# Mutations in a nanobody designed against UreE

The starting design is a 119-residue nanobody modeled against the urease accessory protein UreE. Its three binding loops (CDRs) and part of its framework lie across a patch of target strands and neighboring loops.

Target sequence: MQRVTSYLPAGTPSSNPIDRVELPHDLRHLRRKLLHLENGEMVMLDLKEPVLFANGDLLVREDGELIEIVAAPEKLFEIKPRNRLHLIELAWHLGNRHLSAQIEEERILILRDHVIRAMLEGLGATVTEVSEPFQPARGAYHAHGGHSHGHDHGHSHGHDHHDHSHD

Starting nanobody: EVQLVESGGGLVQPGGSLRLSCAASGRTISRLSTGWFRQAPGQEREFVALIYWNDGRTDYSDSAKGRFTISRDNAKNTVYLQMNSLKPEDTGVYFCAAIDKKAYNTEYWGQGTQVTVSS

In silico complex, binder last:
């Protein structure tokens, strides 16, 4: 079994990956993990610090071969503001509810929740259903032992399920 | 949920043999990739052996090849590691693992069993 102790960020010039693994956002926050790859092999991920992997990040095997992280499409709401100030206001409302959100210059993505949709539409946002990779913003204290104690809907929190039993 | 319980560790002289057992409960191991990892004090956990869930093929570390044999008994819901020709460098805590590919690689780990190879 090959071991993985490092990665290259997406967009780094590199050789072509020989394999890939597809994961939703809540299973891409990893430090130590056994991963079944699409070609049927397994690797042991073993990083010094946790990483929230993005689509196109490349795991580096100790033999130098590369494995692509593929972000699985997830059921999301796309939130379109009227203007930039409105985007900021919408992001503040979502943050006040402790929701995981991917914030972009002209839209916000969240996991689907009909109560939150109604709130956003009431604030004048355009909300549509999309199926896209999800890369939510990470809270300022997650890497330093602080805990996010906010209300997140369902299991859209990253559960710190992976690897904690073996540290 | 799967619970894994290792047994069969102990103190053995160099050149000796041990058979480790990993009894699983909660689910059948026939749908799980199952294997063994070991950790010596002050060292990182290292791969020893694996049986793949779908075709039953095996994989071994270089240090285990030719000396260790992984097997499973689906009727007893148990995974075995036969360790022959043991060396002092085989000393460590041996952990059983089960991995569910269909649950996005959810991992189940045992508490470990101590293997000590010393004269």
């Amino acid at each position: 079994m090959q071991r993985v102790t490092s990665y290259l960020p997406a967009g780094t010039p590199s050789s072509n990956p020989i394999d890939r693994v597809e994961l939703p956002h809540d299973l891409r926050h990893l430090r130590r993990k056994l991963l079944h790859l699409e070609n049927g092999e397994m690797v042991m991920l073993d990083l010094k610090e946790p990483v929230l992997f993005a689509n196109g990040d490349l795991l580096v095997r100790e033999d130098g071969e590369l494995i692509e992280i593929v972000a699985a499409p997830e059921k999301l709401f796309e939130i379109k503001p009227r203007n930039r100030l409105h985007l900021i206001e919408l992001a503040w409302h979502l943050g006040n509810r402790h929701l995981s959100a991917q914030i972009e210059e002209e839209r916000i993505l969240i996991l689907r929740d009909h109560v939150i949709r109604a709130m956003l539409e009431g604030l004048g946002a355009t909300v549509t259903e999309v199926s896209e990779p999800f890369q939510p913003a990470r809270g300022a204290y997650h890497a330093h032992g602080g805990h996010s104690h906010g209300h997140d809907h369902g299991h859209s929190h990253g559960h710190d399920h992976h690897d904690h039993s073996h540290d | 949920e799967v619970q894994l319980v290792e047994s069969g560790g102990g103190l053995v002289q160099p050149g000796g043999s041990l058979r480790l057992s990993c009894a699983a409960s909660g689910r059948t191991i026939s749908r799980l990739s199952t294997g063994w990892f070991r950790q010596a004090p002050g060292q990182e956990r290292e791969f020893v052996a694996l049986i793949y869930w779908n075709d039953g093929r095996t994989d071994y570390s270089d240090s285990a090849k030719g000396r260790f044999t992984i097997s499973r008994d689906n009727a007893k819901n148990t995974v075995y590691l036969q360790m022959n020709s043991l060396k002092p460098e085989d000393t460590g805590v041996y952990f059983c693992a089960a991995i569910d590919k269909k649950a996005y690689n959810t991992e189940y780990w045992g508490q470990g069993t101590q293997v000590t190879v010393s004269s």

Residues are numbered sequentially along each chain, not by an antibody scheme. CDR3 covers target K33 to H36 and reaches L23 and P24, while CDR1 hydrogen-bonds to target H36. CDR2 meets target M1 and G40 to M42, and framework aromatics rest against target M1 and L34. The structures are computed, so every effect on binding is a prediction rather than a measurement. Each mutant is made from, and compared with, the running best.

## K101R

Binder K101, in CDR3, rests against target H36. Substituting arginine is predicted to be damaging, and lysine stays. The mutant has no reliable placement on the target. Since the charge is preserved, the bulkier guanidinium group may be what fits poorly.

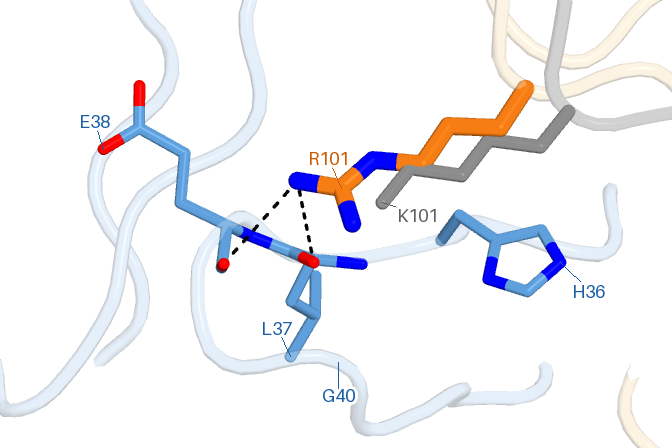
K101R is shown with the old side chain in gray, the new one in orange, and target H36, L37, E38 and G40 in blue. In every panel, a dashed line is a polar contact in that particular model; the discussion ignores those that don't recur across predictions.

## Y52I

In CDR2, binder Y52 lies against target E41 and M42 and hydrogen-bonds to the M42 backbone. With isoleucine here, predicted affinity falls, and the mutation is dropped. Its new contacts are uncertain, but a short, branched hydrocarbon cannot supply a polar contact, which may explain the loss.

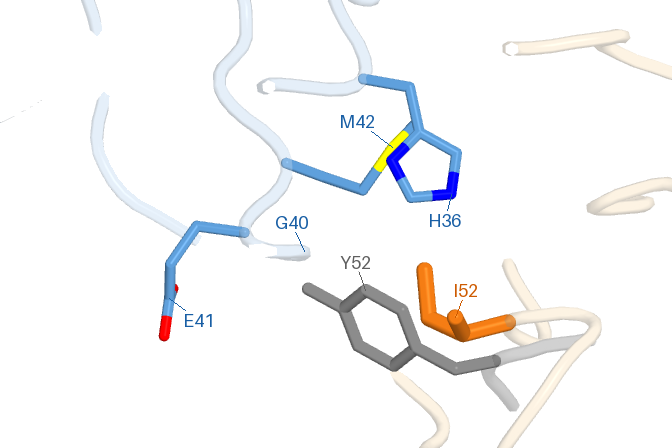
Y52I is shown beside target H36, G40, E41 and M42.

## S33N and Y52K

This mutant changes binder S33, the CDR1 residue hydrogen-bonded to target H36, along with binder Y52, which touches target E41 and M42. The predicted loss is large, and neither mutation is kept. No dependable pose emerges. Asparagine might crowd the histidine, or lysine might replace the ring poorly, but the two effects cannot be separated.

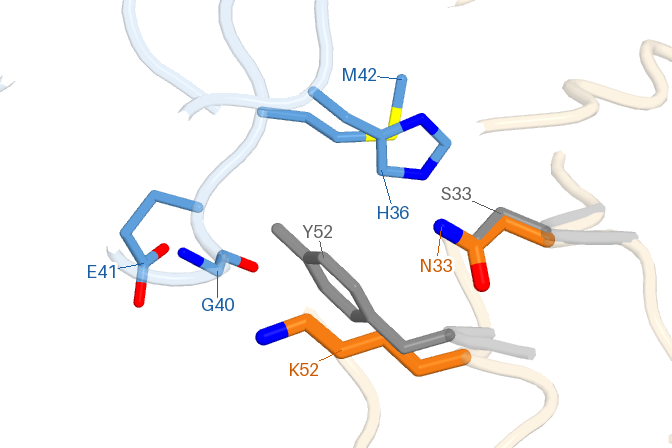
S33N and Y52K are overlaid on the earlier design's pose, with target H36, G40, E41 and M42.

## R57Y

Binder R57, in CDR2, forms a salt bridge with target E41 and a hydrogen bond to the target G40 backbone. Tyrosine is predicted to be severely damaging, so arginine remains. The mutant's binding mode is unresolved, though removing a positive charge beside the glutamate is a plausible cause.

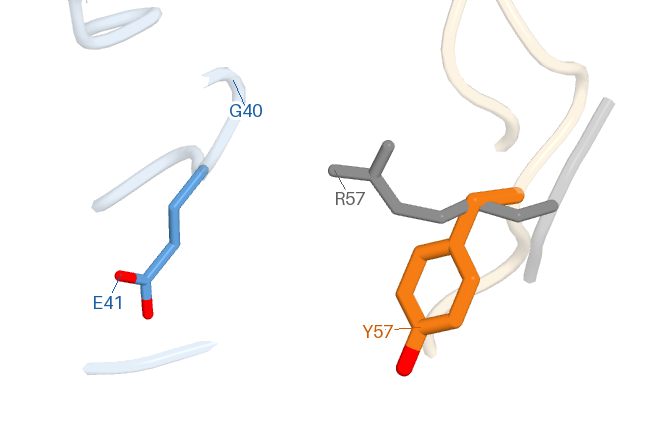
R57Y is shown next to target G40 and E41.

## Y52Q and K101T

Glutamine replaces the binder tyrosine lying against target E41 and M42, and threonine replaces the binder lysine touching target H36. Predicted affinity falls sharply, and the pair is discarded. The complex cannot be modeled with confidence. Both side chains shrink, so lost packing at either site could contribute.

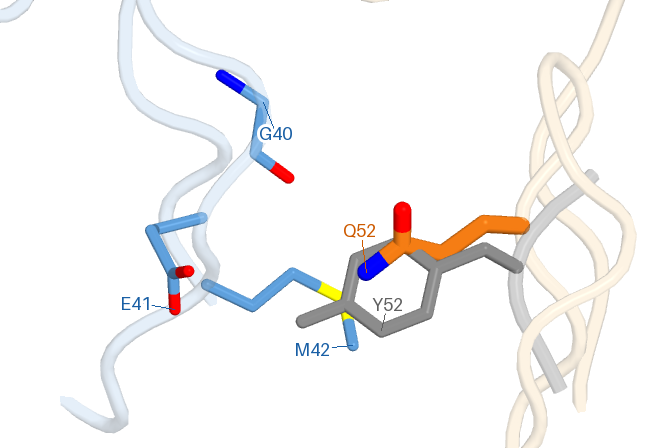
Y52Q is shown with target G40, E41 and M42.

## L50N and Y104F

Binder L50, in CDR2, touches target M42, while binder Y104, in CDR3, covers target L23, P24 and L27. Together the mutations bring a large predicted loss and are set aside. With the pose uncertain, the cause could be a polar amide beside methionine, the missing tyrosine hydroxyl, or both.

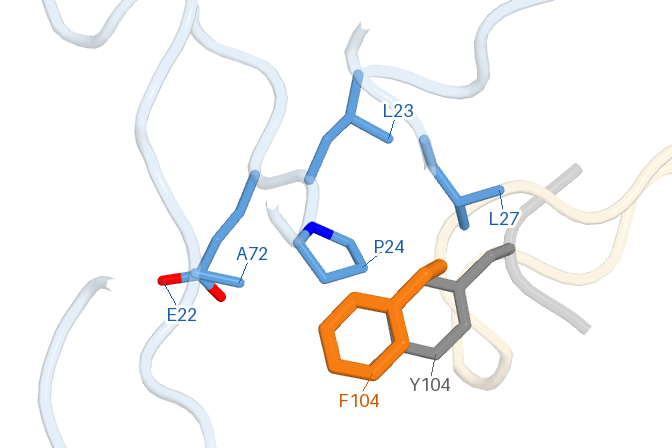
Y104F is shown among target E22, L23, P24, L27 and A72.

## L50G

Glycine removes the binder L50 side chain that meets target M42. This alone is predicted to be highly damaging, and leucine is retained. No clear arrangement of the complex results. The likely costs are lost hydrophobic contact and a more flexible backbone at the base of CDR2.

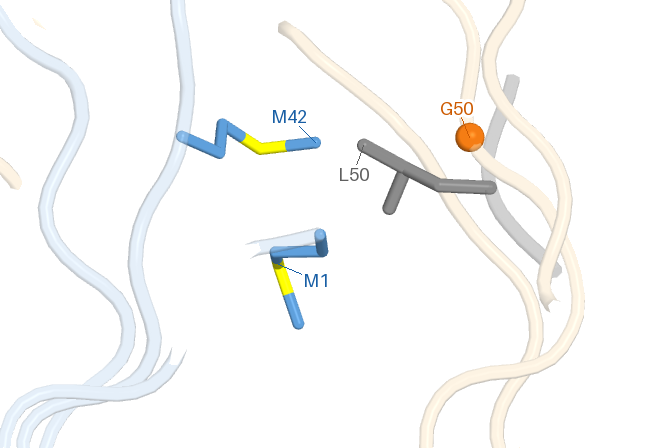
L50G is shown near target M1 and M42.

## Y52R

Arginine takes the place of binder Y52, against target E41 and M42. Predicted affinity rises, and this mutant becomes the running best. R52 keeps contact with target M42 and forms a salt bridge with E41. Elsewhere, binder E44 gains a salt bridge with target R31. Binder R57 and D59 lose their hydrogen bonds to the target backbone, and binder I99 leaves target M42.

Arginine probably suits this site because its long stem can lie along methionine while its tip pairs with glutamate, although the wider rearrangement may also contribute. The earlier lysine came with S33N, so it does not show whether charge alone would suffice.

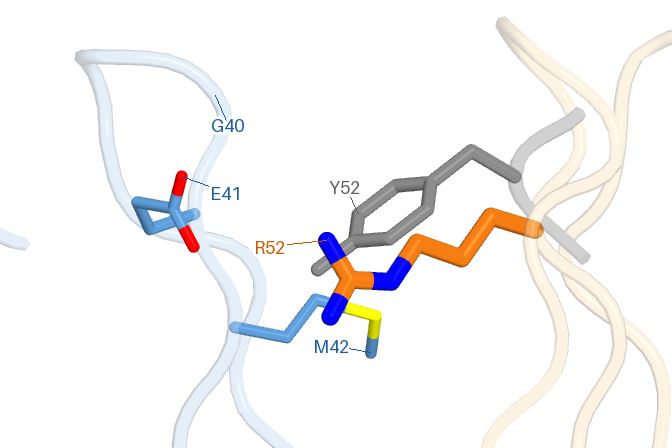
Y52R is shown alongside target G40, E41 and M42.

## L50D and N54W

Binder L50 now touches target L34 and M42, whereas binder N54, also in CDR2, has no persistent target contact. The double mutant shows a large predicted loss and is not kept. Its placement is unreliable. A carboxylate between hydrophobic residues would be costly, consistent with the other L50 replacements, but the tryptophan may share responsibility.

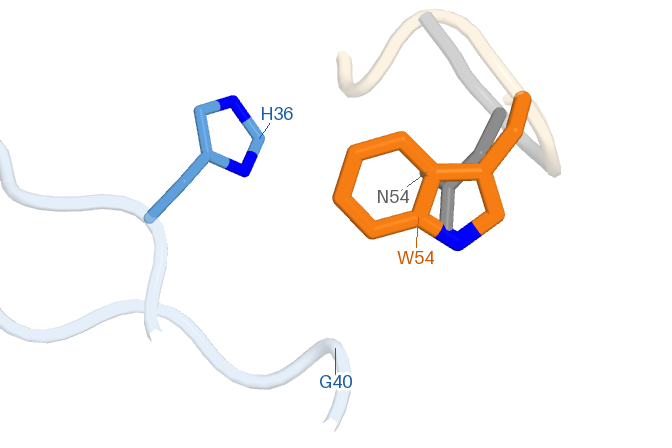
N54W is overlaid on the earlier design's pose, near target H36 and G40.

## R52G

Binder R52 pairs with target E41 and leans against M42. When it becomes glycine, predicted affinity falls steeply, so arginine stays. The pose is poorly defined, but glycine can supply neither side-chain interaction, supporting the inference that this position needs both reach and a polar tip.

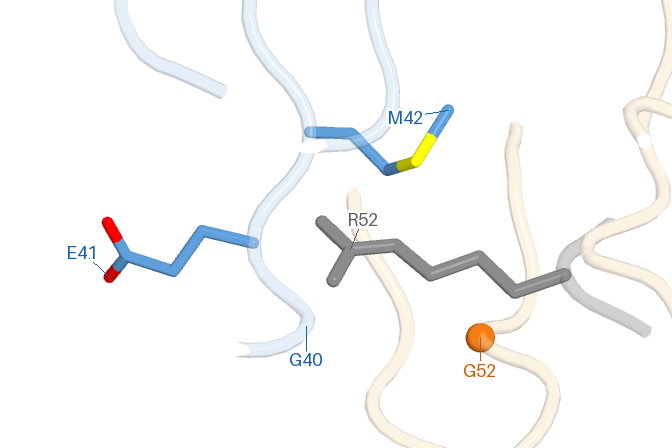
R52G is shown facing target G40, E41 and M42.

## G56D

Binder G56 sits in CDR2 without consistently touching the target. Aspartate is predicted to be tolerated, with essentially no change, and the running best keeps glycine. D56 also makes no lasting contact, which probably explains why the added charge matters little.

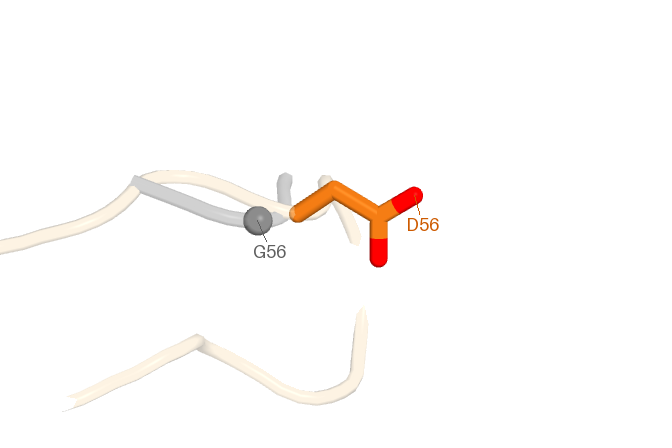
G56D is shown with no target residue close enough to draw.

## Y104R

In the running best, binder Y104 lies against target E22, L23, P24 and A72. Arginine produces a large predicted loss and is rejected. Its contacts cannot be assigned reliably. Despite the nearby glutamate, this largely nonpolar patch seems to prefer tyrosine's ring to a flexible, charged chain.

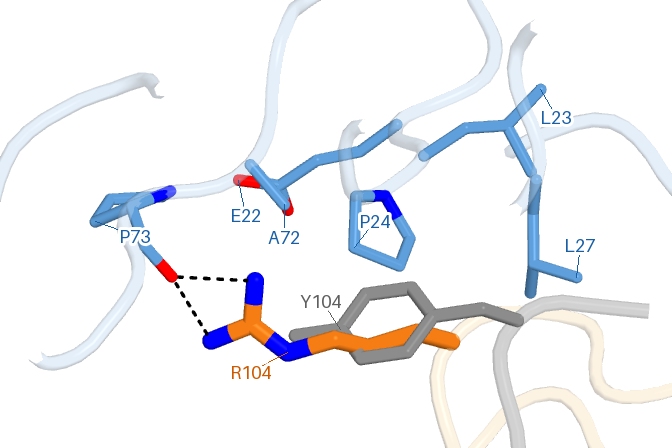
Y104R is shown with target E22, L23, P24, L27, A72 and P73.

## D59S

Binder D59, in CDR2, touches target M1. Shortening it to serine is predicted to be damaging, and aspartate remains. S59 still touches the same methionine, so the contacts do not explain the loss.

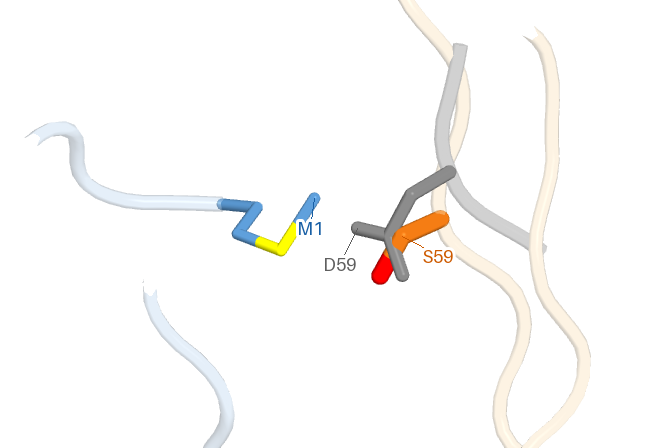
D59S is shown beside target M1.

## Y104N

Asparagine replaces the binder ring that covers target E22, L23, P24 and A72. Predicted affinity falls markedly, leaving the running best unchanged. The mutant has no well-defined pose. As with arginine, the loss of a broad aromatic surface is a likely reason, although the earlier double mutant leaves open whether phenylalanine could serve.

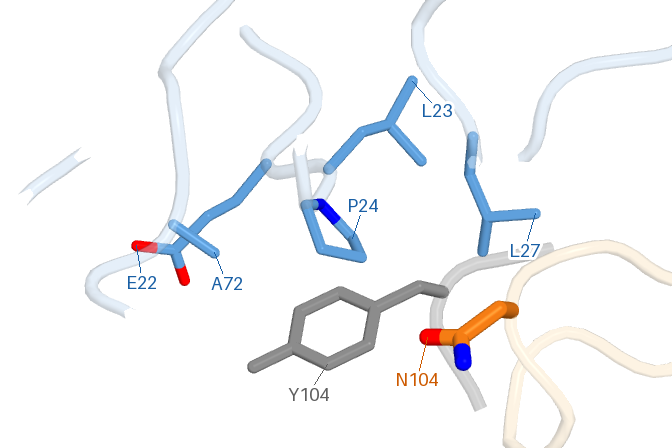
Y104N is shown against target E22, L23, P24, L27 and A72.

## R31D and L32F

Binder R31 and L32 are CDR1 neighbors, and neither makes sustained contact with the target. Changing both gives a predicted gain, and they join Y52R in the running best. The new side chains also lack steady target contacts. However, binder S33 now touches target M42, and target H36 gains packing from binder I99 and a hydrogen bond from binder N105. An indirect adjustment of the loops is plausible, but neither mutation can be credited alone.

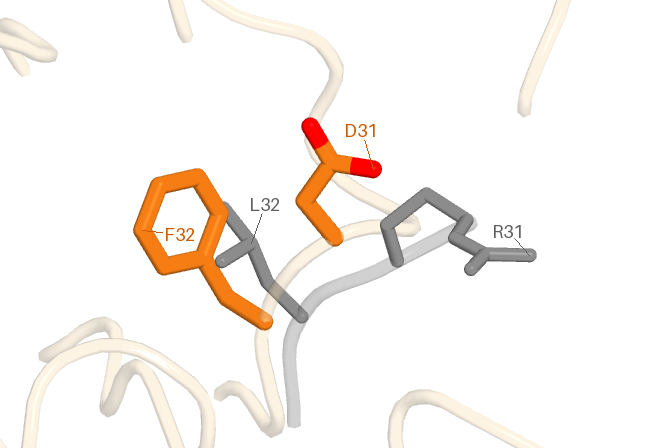
R31D and L32F are shown with no target residue near enough to draw.

## E107D

Binder E107, in CDR3, lies against target K33 and forms a salt bridge with it. Aspartate is predicted to be advantageous and is carried forward. D107 retains the salt bridge without the packing contact. A shorter side chain may hold the charge pair at a lower cost in flexibility, though no added contact accounts for the gain.

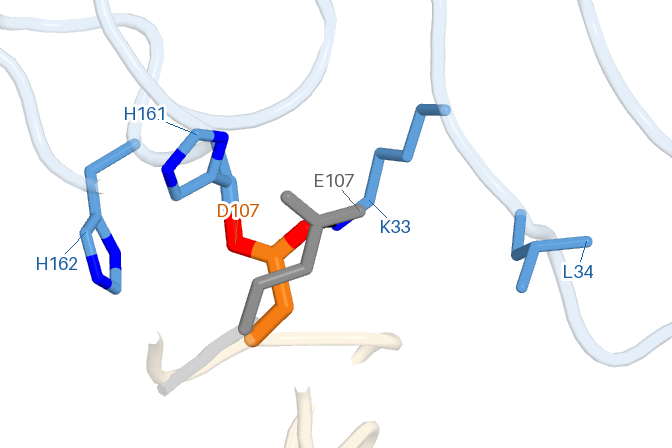
E107D is shown with target K33, L34, H161 and H162.

## The design with R31D, L32F, Y52R and E107D

The best design overall carries these four mutations. It shows a large predicted gain over the start, and its interface is modeled with confidence.

Final nanobody: EVQLVESGGGLVQPGGSLRLSCAASGRTISDFSTGWFRQAPGQEREFVALIRWNDGRTDYSDSAKGRFTISRDNAKNTVYLQMNSLKPEDTGVYFCAAIDKKAYNTDYWGQGTQVTVSS

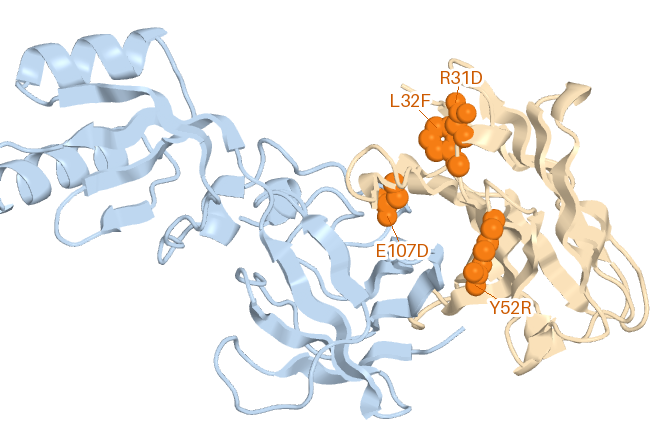
The whole final complex shows the target in pale blue and the binder in pale orange, with side chains that differ from the start as orange spheres.

The predictions favor a binder that covers target L34 and M42 with hydrophobic side chains, here F37, F47, L50 and I99, and surrounds them with complementary charges. Binder R52 and R57 pair with target E41, binder D107 with target K33, and binder E44 with target R31. Binder S33 and N105 offer hydrogen bonds to target H36, beside which lysine is preferred to arginine at binder position 101. Tyrosine at binder position 104 suits the patch around target L23 and P24. Binder D59 and the D31–F32 pair are also favored, for less evident reasons.

The modeled outcomes argue against making binder position 50 tiny or polar, shortening position 52, exchanging the arginine at 57 for tyrosine, or replacing the ring at 104 with a nonaromatic polar side chain.